# Designing a Minibinder Against Endoribonuclease L-PSP

## The target and its site

The target is a bacterial endoribonuclease L-PSP, possibly one domain of a larger protein. It belongs to the widespread RidA family, many of whose members clear reactive metabolic intermediates.

Target sequence: MSSIEVIHSERAPKAVGPYSQAVVSGGVLYASGQIGLDPQAGTLVADDVESQAVQVTKNLSAVLAEAGASLTDILKVNIFLTDMGDFPKVNGIYAQWLGDHRPARATVAVAALPLGAKVEMDLVAKAG

The site is mostly helical. Its nonpolar surface comes from the target's Val54, Leu71, Pro88, Ile93 and Trp97. Around these lie polar residues (Ser51, Thr57, Ser61, Gln96), one basic residue (Lys58) and an acidic corner made by Glu50 and the loop residue Asp48.

The binder is a 64-residue minibinder with two strands and two helices. Each round tested one or more mutations on the template, meaning the best design so far. All structures are models, and all binding effects were judged in silico from how a model scored the interface; nothing was measured.

Starting binder sequence: REYIVSAVGDYSDDELDAAAEQAFEDYADIEDEFEQSQAMQAQVRARMEELGGDLEMLIVVVKD

Predicted starting complex, target first:
Amino acid sequence: MSSIEVIHSERAPKAVGPYSQAVVSGGVLYASGQIGLDPQAGTLVADDVESQAVQVTKNLSAVLAEAGASLTDILKVNIFLTDMGDFPKVNGIYAQWLGDHRPARATVAVAALPLGAKVEMDLVAKAG
Amino acid sequence: REYIVSAVGDYSDDELDAAAEQAFEDYADIEDEFEQSQAMQAQVRARMEELGGDLEMLIVVVKD
Repeated sequence: MSSIEVIHSERAPKAVGPYSQAVVSGGVLYASGQIGLDPQAGTLVADDVESQAVQVTKNLSAVLAEAGASLTDILKVNIFLTDMGDFPKVNGIYAQWLGDHRPARATVAVAALPLGAKVEMDLVAKAG
Repeated sequence: REYIVSAVGDYSDDELDAAAEQAFEDYADIEDEFEQSQAMQAQVRARMEELGGDLEMLIVVVKD
């Protein structure tokens, strides 16, 4: 039975609650959702969804790198928006982030996100 | 308008910044921000490859 490895990157916002940035078990990485927090300050980088989405991709990339995974290892991404009208902006950034890689994806609008964020993403990836 | 540039790979920060600034000027007349972002991203990638950079990831996005 595989153990559970806890992932922590200094280049991603520290976990400030009862969760890890990601865990790995059975060759699969499960990343916690990321909002557009500055990793050091722990506050949103800006009010606009574009700046937040770029920072979300940076935070998730840092977590993946800490586990030795690459973007092409991503299997599924969930995108959470507070306004579906932001989807074209977020989708454009997402496409540039992943290049030619096309993991599974879901996108939904939610009533609210932590700290008033406009976008959150989590992911599942191959590890190891 | 403003833009955000973010990259991963083996490259010079100064060269990336200069490439992005030049692309922003070169495509300043494109009305649609999504189209401008795509044009800039392609030009920045080509310029960085010309300068010997190796980009694993590049984001270039125009914002209000």

## The starting interface

Strand 2 of the binder did most of the work. Its Met57 covered the target's Leu71 and Trp97, and its Ile59 reached Thr57, Ile93, Gln96 and Trp97. Val60 made a backbone hydrogen bond to Gln96, and Val61 met Ile93. At the strand's end, Lys63 formed a salt bridge with the target's Asp48. On strand 1, binder Ile4 lay against Glu50, Ser51 and Val54. From helix 2, binder Gln41 touched the target's Gln96, while binder Glu33 sat near Glu50, a like charge.

## The two strands and the facing helix

Round 1 combined three mutations: Ile4→Thr, Ser37→Phe and Ile59→Leu. Ile4 and Ile59 were both nonpolar contact residues on the strands; Ser37, on helix 2, only grazed the target's Gln96. The variant scored far below the template, which was kept. The model could not place the new side chains with confidence, so the contacts do not explain the drop or separate the three changes.

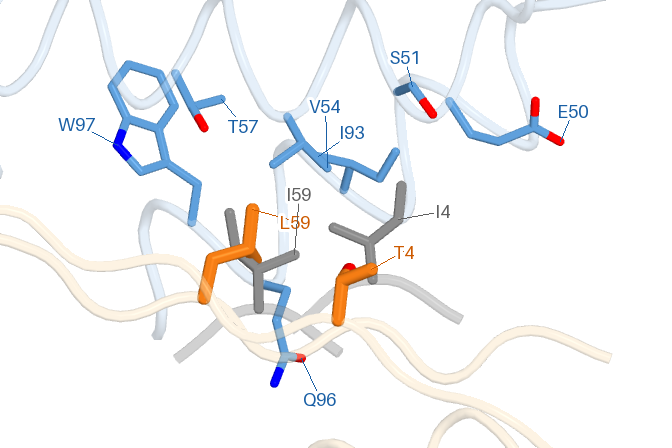
Close-up of binder mutations Ile4→Thr and Ile59→Leu, old side chains in gray and new ones in orange, with the target's Glu50, Ser51, Val54, Thr57, Ile93, Gln96 and Trp97 in blue. These views use one predicted model apiece and draw its polar contacts as dashes; the discussion ignores those that don't recur across predictions.

Round 2 brought Gln41→Arg, Ile59→Tyr and Lys63→Phe to the same template, altering the Gln96 contact, the central isoleucine and the salt bridge to Asp48. Predicted affinity decreased sharply, and the template stayed. Arg41 gained a hydrogen bond to the backbone of the target's Gln96, and Tyr59 gained one to Thr57. However, Phe63 kept only Glu50, and binder Met57 lost Leu71 and Trp97. Loss of the charge pairing with Asp48 may have contributed, since phenylalanine is uncharged.

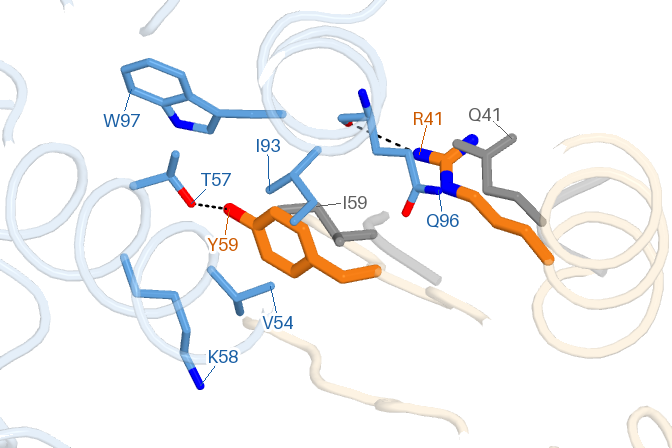
Close-up of binder mutations Gln41→Arg and Ile59→Tyr, with the target's Val54, Thr57, Lys58, Ile93, Gln96 and Trp97.

Round 3 made a single mutation, Ser6→Tyr, on strand 1. The serine was small and only skimmed the target's Val54 and Lys58. The variant was predicted to bind far more weakly and was not carried forward. No reliable placement emerged for Tyr6. Tyrosine is much larger than serine, so crowding is a plausible cause, though the model does not show it.

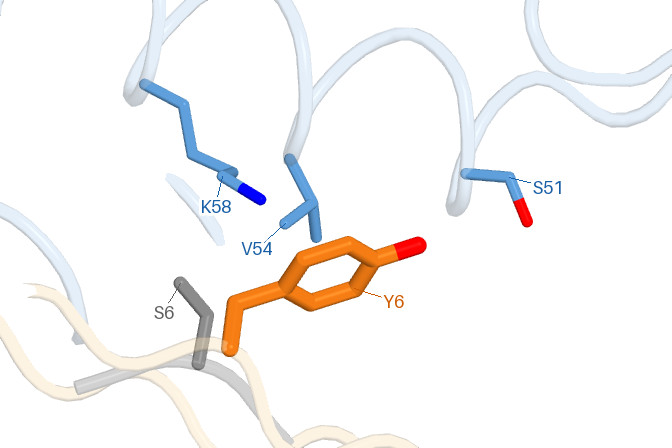
Close-up of binder mutation Ser6→Tyr, with the target's Ser51, Val54 and Lys58.

Round 4 changed three neighbors on strand 2: Leu58→Ile, Ile59→Thr and Val61→Ile. Leu58 made only slight contact with the target's Gln96, whereas Ile59 and Val61 both met Ile93. This version ranked lower than the unchanged template. The whole pose shifted. Ile61 now reached Val54, Ile93 and Gln96, but Thr59 kept only Trp97, and binder Ile4 lost Glu50 and Ser51. Threonine offers less nonpolar surface than isoleucine, which may be part of the reason.

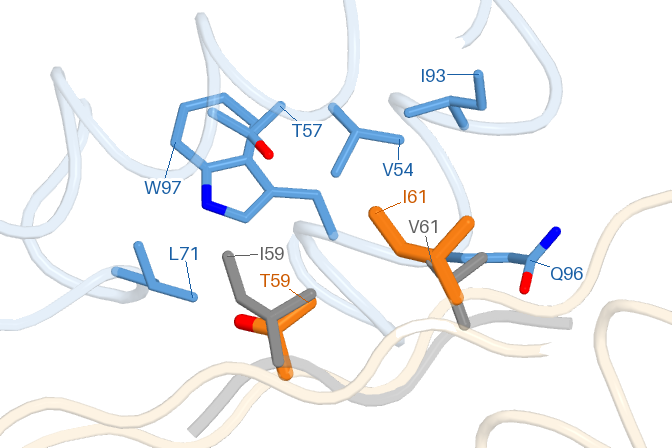
Close-up of binder mutations Ile59→Thr and Val61→Ile, the old binder laid onto the new pose, with the target's Val54, Thr57, Leu71, Ile93, Gln96 and Trp97.

## The helix edge and the end of strand 2

Round 5 introduced Phe34→Asp, Met57→Gln and Lys63→Gln. Phe34, on helix 2, had only a marginal contact with the target's Gly92; Met57 covered Leu71 and Trp97, and Lys63 held Asp48. Predicted affinity was lower, so the template stood. Gln57 gained a hydrogen bond to the target's Ser61 but lost Trp97. Gln63 still hydrogen-bonded to Asp48, yet being neutral it could not form a salt bridge, a likely but unisolated cost.

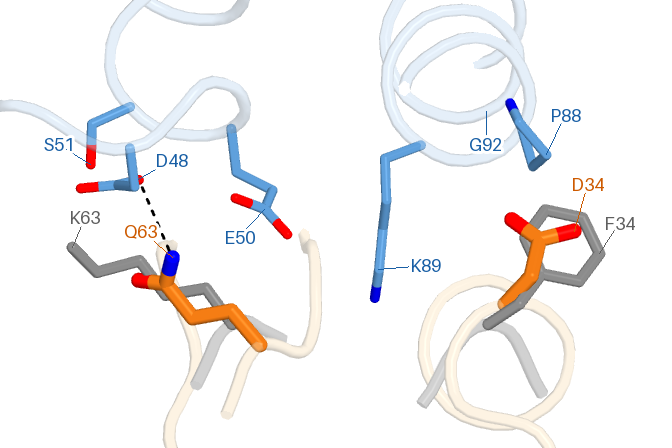
Close-up of binder mutations Phe34→Asp and Lys63→Gln, with the target's Asp48, Glu50, Ser51, Pro88, Lys89 and Gly92.

Round 6 joined Ser6→Asp on strand 1 with Glu15→Asp on helix 1 and Ala46→Glu on helix 2. Only Ser6 was near the target, and the two helix positions had no lasting contact with it. The result was roughly level with the template, which was retained. Asp6 settled against the target's Lys58, while binder Ile59 lost Ile93. The gain and the loss may have offset each other.

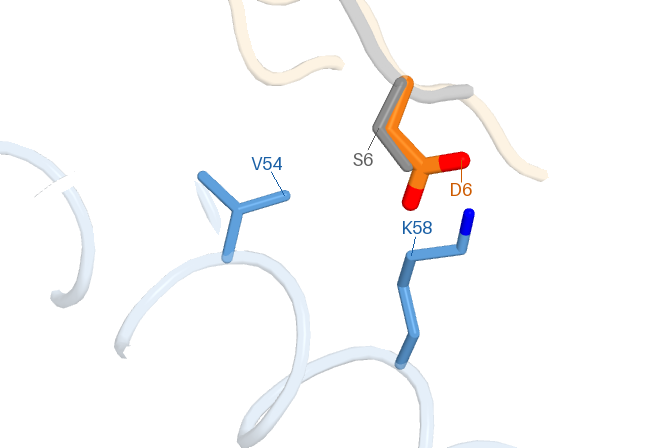
Close-up of binder mutation Ser6→Asp, with the target's Val54 and Lys58.

Round 7 tested Phe34→Ile, Leu58→Val and Lys63→Arg. The first two residues had only slight contacts, with the target's Gly92 and Gln96; Lys63 was the salt-bridge residue. The variant ranked much lower, leaving the template in place. Arg63 preserved both the salt bridge to Asp48 and the hydrogen bond to Ser51, but Ile34 and Val58 found no stable partner and binder Met57 lost Leu71. These modest changes do not fully account for so large a drop.

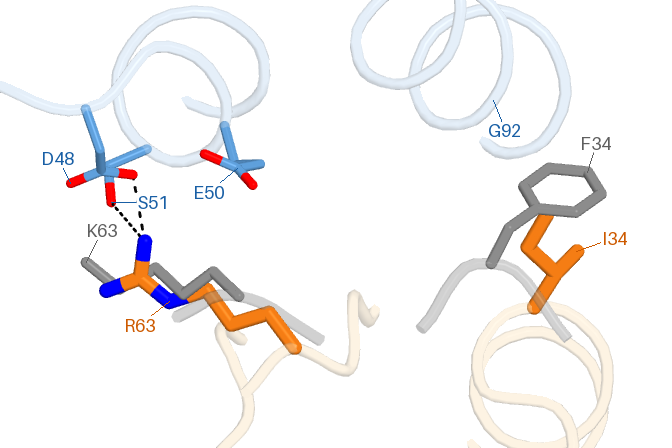
Close-up of binder mutations Phe34→Ile and Lys63→Arg, with the target's Asp48, Glu50, Ser51 and Gly92.

Round 8 isolated Lys63→Arg. The lysine touched the target's Asp48 and Glu50, with a salt bridge to the former and a hydrogen bond to Ser51. On its own, the swap was predicted to bind more weakly, and lysine was kept. Arg63 retained the salt bridge but lost the hydrogen bond to Ser51. Positive charge alone therefore seems not to be enough here; the larger arginine may fit less well.

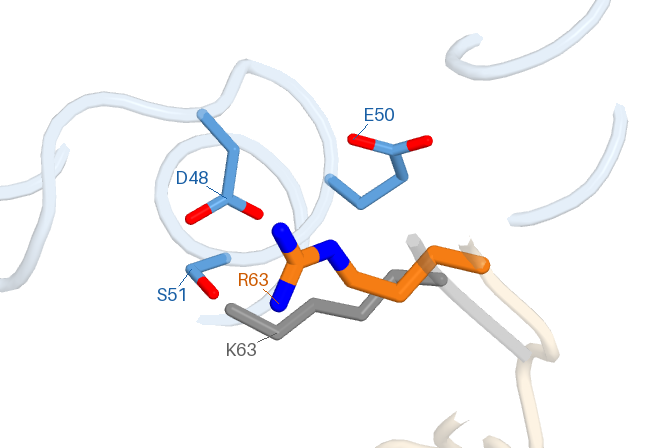
Close-up of binder mutation Lys63→Arg, with the target's Asp48, Glu50 and Ser51.

Round 9 returned to helix 2 with one mutation, Phe34→Met, replacing the aromatic ring that hardly met the target's Gly92. Predicted affinity increased, and the variant became the new template. Met34 rested against the target's Pro88. Methionine is flexible and nonpolar, which probably helps it settle on the proline.

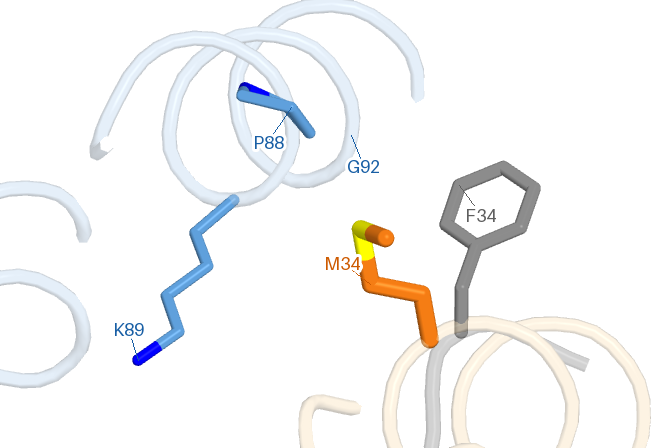
Close-up of binder mutation Phe34→Met, with the target's Pro88, Lys89 and Gly92.

Round 10, built on the Met34 template, made the single change Lys63→Ile, removing the lysine that paired with the target's Asp48. It scored below the template and was dropped. Ile63 kept its contact with Glu50, and binder Val61 reached Glu50 too, but the salt bridge and the hydrogen bond to Ser51 were gone. Losing a positive charge beside an acidic corner is the likely reason.

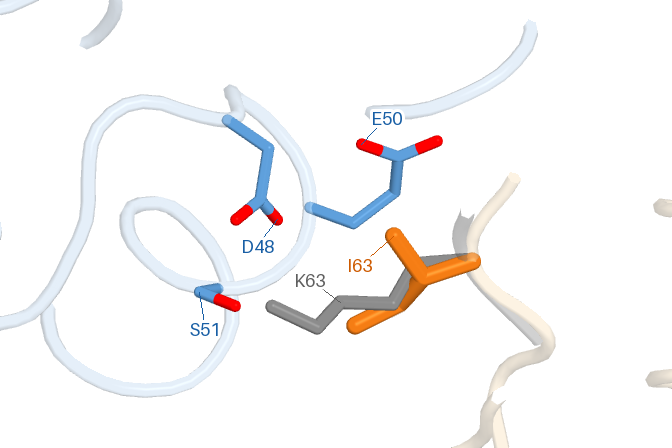
Close-up of binder mutation Lys63→Ile, with the target's Asp48, Glu50 and Ser51.

## The acidic corner from strand 1

Round 11 repeated Lys63→Ile together with two strand 1 mutations, Glu2→Arg and Val8→Met. Neither Glu2 nor Val8 had held a lasting contact with the target. This combination ranked higher than the template and replaced it. Arg2 formed a salt bridge with the target's Asp48, Met8 reached Ser61, and Ile63 stayed against Glu50. Arg2 may have restored the charge pairing that Ile63 gave up, although Met8's share was not isolated.

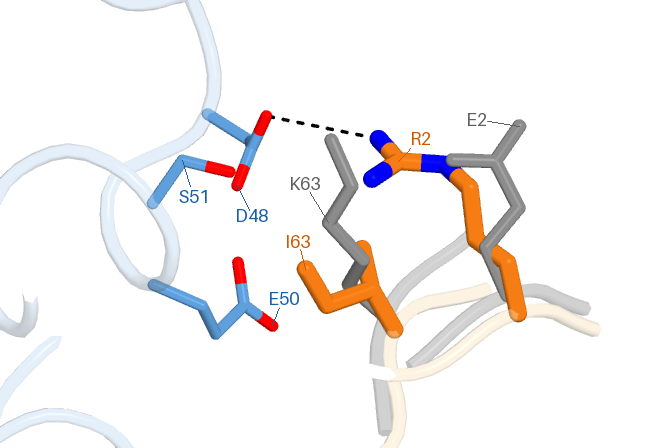
Close-up of binder mutations Glu2→Arg and Lys63→Ile, with the target's Asp48, Glu50 and Ser51.

## The middle of the two strands

Round 12 altered the new template with Met8→Tyr, Ile59→His and Val60→Tyr. Met8 touched the target's Ser61, Ile59 lay against Ile93, Gln96 and Trp97, and Val60 made its backbone hydrogen bond to Gln96. Predicted affinity was far lower, so all three were discarded. None of the new residues could be placed with confidence. The contacts cannot say which substitution did the harm.

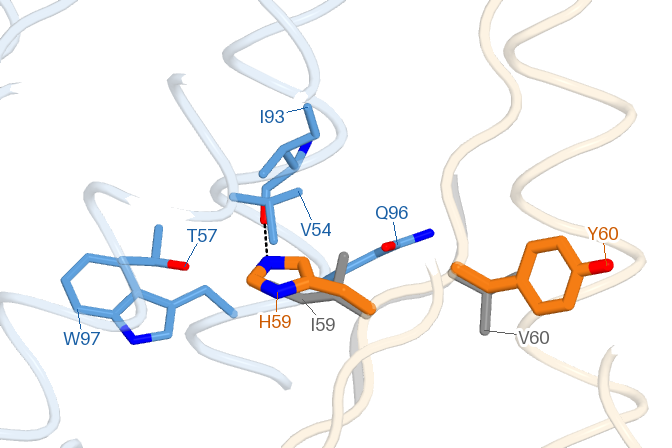
Close-up of binder mutations Ile59→His and Val60→Tyr, with the target's Val54, Thr57, Ile93, Gln96 and Trp97.

Round 13 paired Ile4→Tyr and Ser6→Ile on strand 1 with Ile59→Phe on strand 2. Ile4 rested on the target's Ser51 and Val54, Ser6 was peripheral, and Ile59 covered Ile93, Gln96 and Trp97. The outcome fell far below the template, which survived. Tyr4 hydrogen-bonded to Ser51 and Ile6 met Lys58, but Phe59 kept only Trp97. The pose moved, and binder Met34 lost Pro88. The larger aromatic rings may have forced that shift.

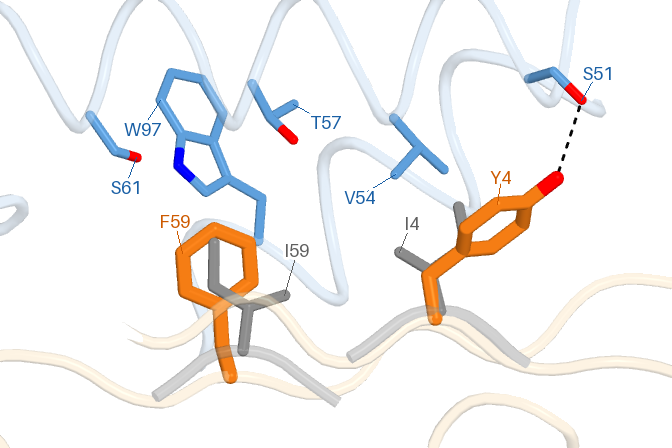
Close-up of binder mutations Ile4→Tyr and Ile59→Phe, the old binder laid onto the new pose, with the target's Ser51, Val54, Thr57, Ser61 and Trp97.

## The Glu50 side and the Gln96 contact

Round 14 combined Glu33→Thr, Gln41→Arg and Ile63→Val. Glu33 was the like charge near the target's Glu50, Gln41 touched Gln96, and Ile63 touched Glu50. The trio was predicted to bind more tightly and became the template. Thr33 made no stable contact, Arg41 hydrogen-bonded to the backbone of the target's Gln96, and Val63 met both Asp48 and Glu50. Binder Arg2 also gained a hydrogen bond to Ser51. Relief of repulsion at Glu50 is one possible contributor among the three.

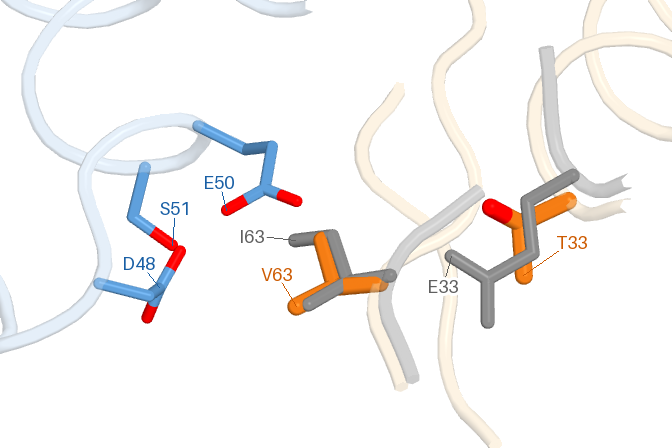
Close-up of binder mutations Glu33→Thr and Ile63→Val, with the target's Asp48, Glu50 and Ser51.

Round 15 isolated position 41 with Arg41→Met, replacing the side chain that contacted and hydrogen-bonded the target's Gln96. The score was essentially unchanged, and arginine stayed in the template. Met41 still lay against Gln96 without the hydrogen bond, while binder Met34 picked up Lys89. That hydrogen bond apparently adds little that methionine's contact cannot match.

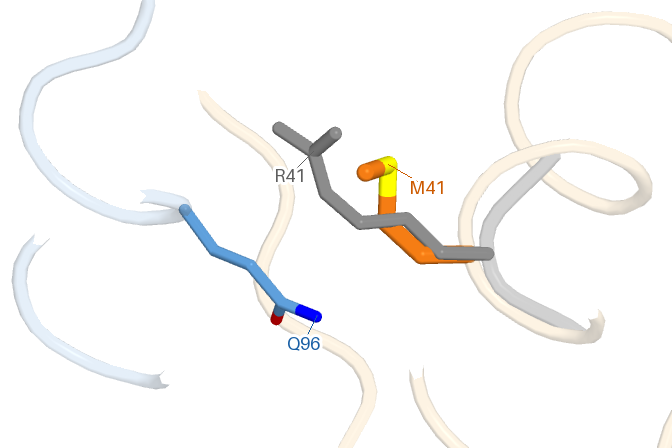
Close-up of binder mutation Arg41→Met, with the target's Gln96.

## Met57 and its surroundings

Round 16 tried Ile4→Thr, Ser6→Met and Met57→Asn. Ile4 held the target's Ser51 and Val54, Ser6 was a minor neighbor of Val54 and Lys58, and Met57 covered Leu71 and Trp97. The variant ranked far lower and was set aside. Thr4 kept only Val54, Met6 reached Lys58, and Asn57 exchanged its nonpolar contacts for a hydrogen bond to the backbone of Trp97. A short polar side chain is probably a poor substitute beside leucine and tryptophan, but the three effects remain entangled.

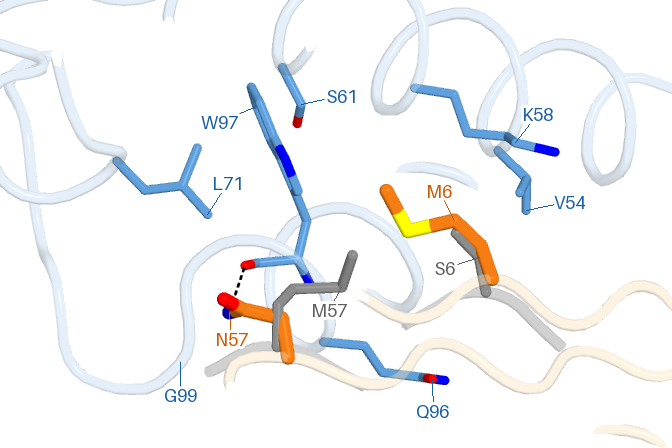
Close-up of binder mutations Ser6→Met and Met57→Asn, with the target's Val54, Lys58, Ser61, Leu71, Gln96, Trp97 and Gly99.

Round 17 put together Arg2→Glu, Arg41→Tyr and Met57→Gln. Arg2 held the target's Asp48 and Ser51, Arg41 held Gln96, and Met57 covered Leu71 and Trp97. Predicted affinity dropped steeply, and the template was unchanged. Tyr41 still touched Gln96, and Gln57 still touched Leu71 and Trp97. Glu2 lost both of its partners, and binder Val63 lost Glu50. Placing a negative charge near the acidic corner is a likely part of the penalty.

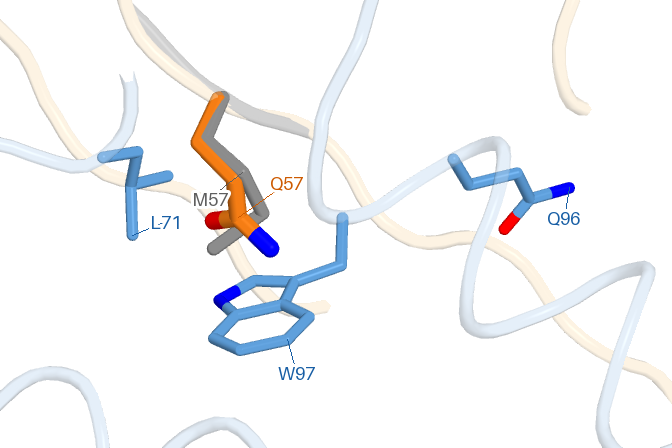
Close-up of binder mutation Met57→Gln, with the target's Leu71, Gln96 and Trp97.

## The overall best design

The best design was the template set in round 14. It carried Glu2→Arg, Val8→Met, Glu33→Thr, Phe34→Met, Gln41→Arg and Lys63→Val, and it scored far above the starting binder.

Final binder sequence: RRYIVSAMGDYSDDELDAAAEQAFEDYADIEDTMEQSQAMRAQVRARMEELGGDLEMLIVVVVD

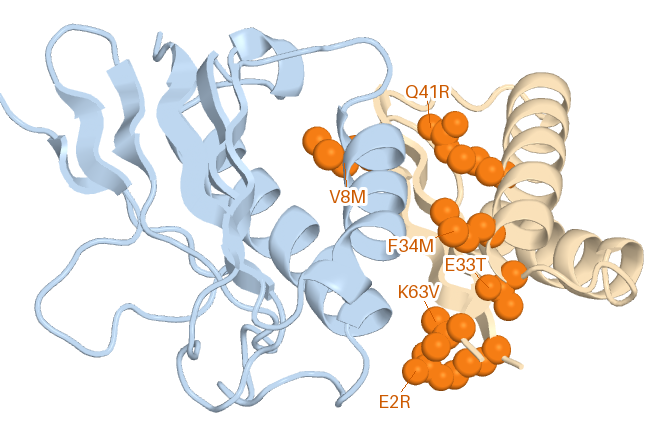
The whole final complex, target in pale blue and binder in pale orange, with the side chains that differ from the start shown as orange spheres.

## What this target wants from a binder

The predictions favor a nonpolar core on strand 2. Ile59 faces the target's Ile93, Gln96 and Trp97, and leucine, tyrosine, threonine, histidine and phenylalanine there all appeared in weaker combinations. Met57 suits Leu71 and Trp97; glutamine and asparagine fared poorly, again only alongside other changes. Val60 adds a backbone hydrogen bond to Gln96, and Val61 extends the nonpolar contact.

On strand 1, the predictions favor isoleucine at position 4, against Ser51 and Val54, over threonine or tyrosine, though neither was tested alone. Position 6 should stay small: tyrosine alone was strongly unfavorable, while aspartate was tolerated in a mixed variant.

The acidic corner calls for a positive charge, but its source matters. Lysine at position 63 outscored arginine and isoleucine in single swaps. Once Arg2 paired with Asp48, position 63 could be isoleucine and then valine, within combinations that ranked higher. Negative charge facing this corner is best avoided, at position 2 and probably at position 33.

On helix 2, methionine at position 34 has the clearest support, from a single change that placed it against Pro88. Position 41 is more forgiving, with arginine and methionine nearly equal beside Gln96.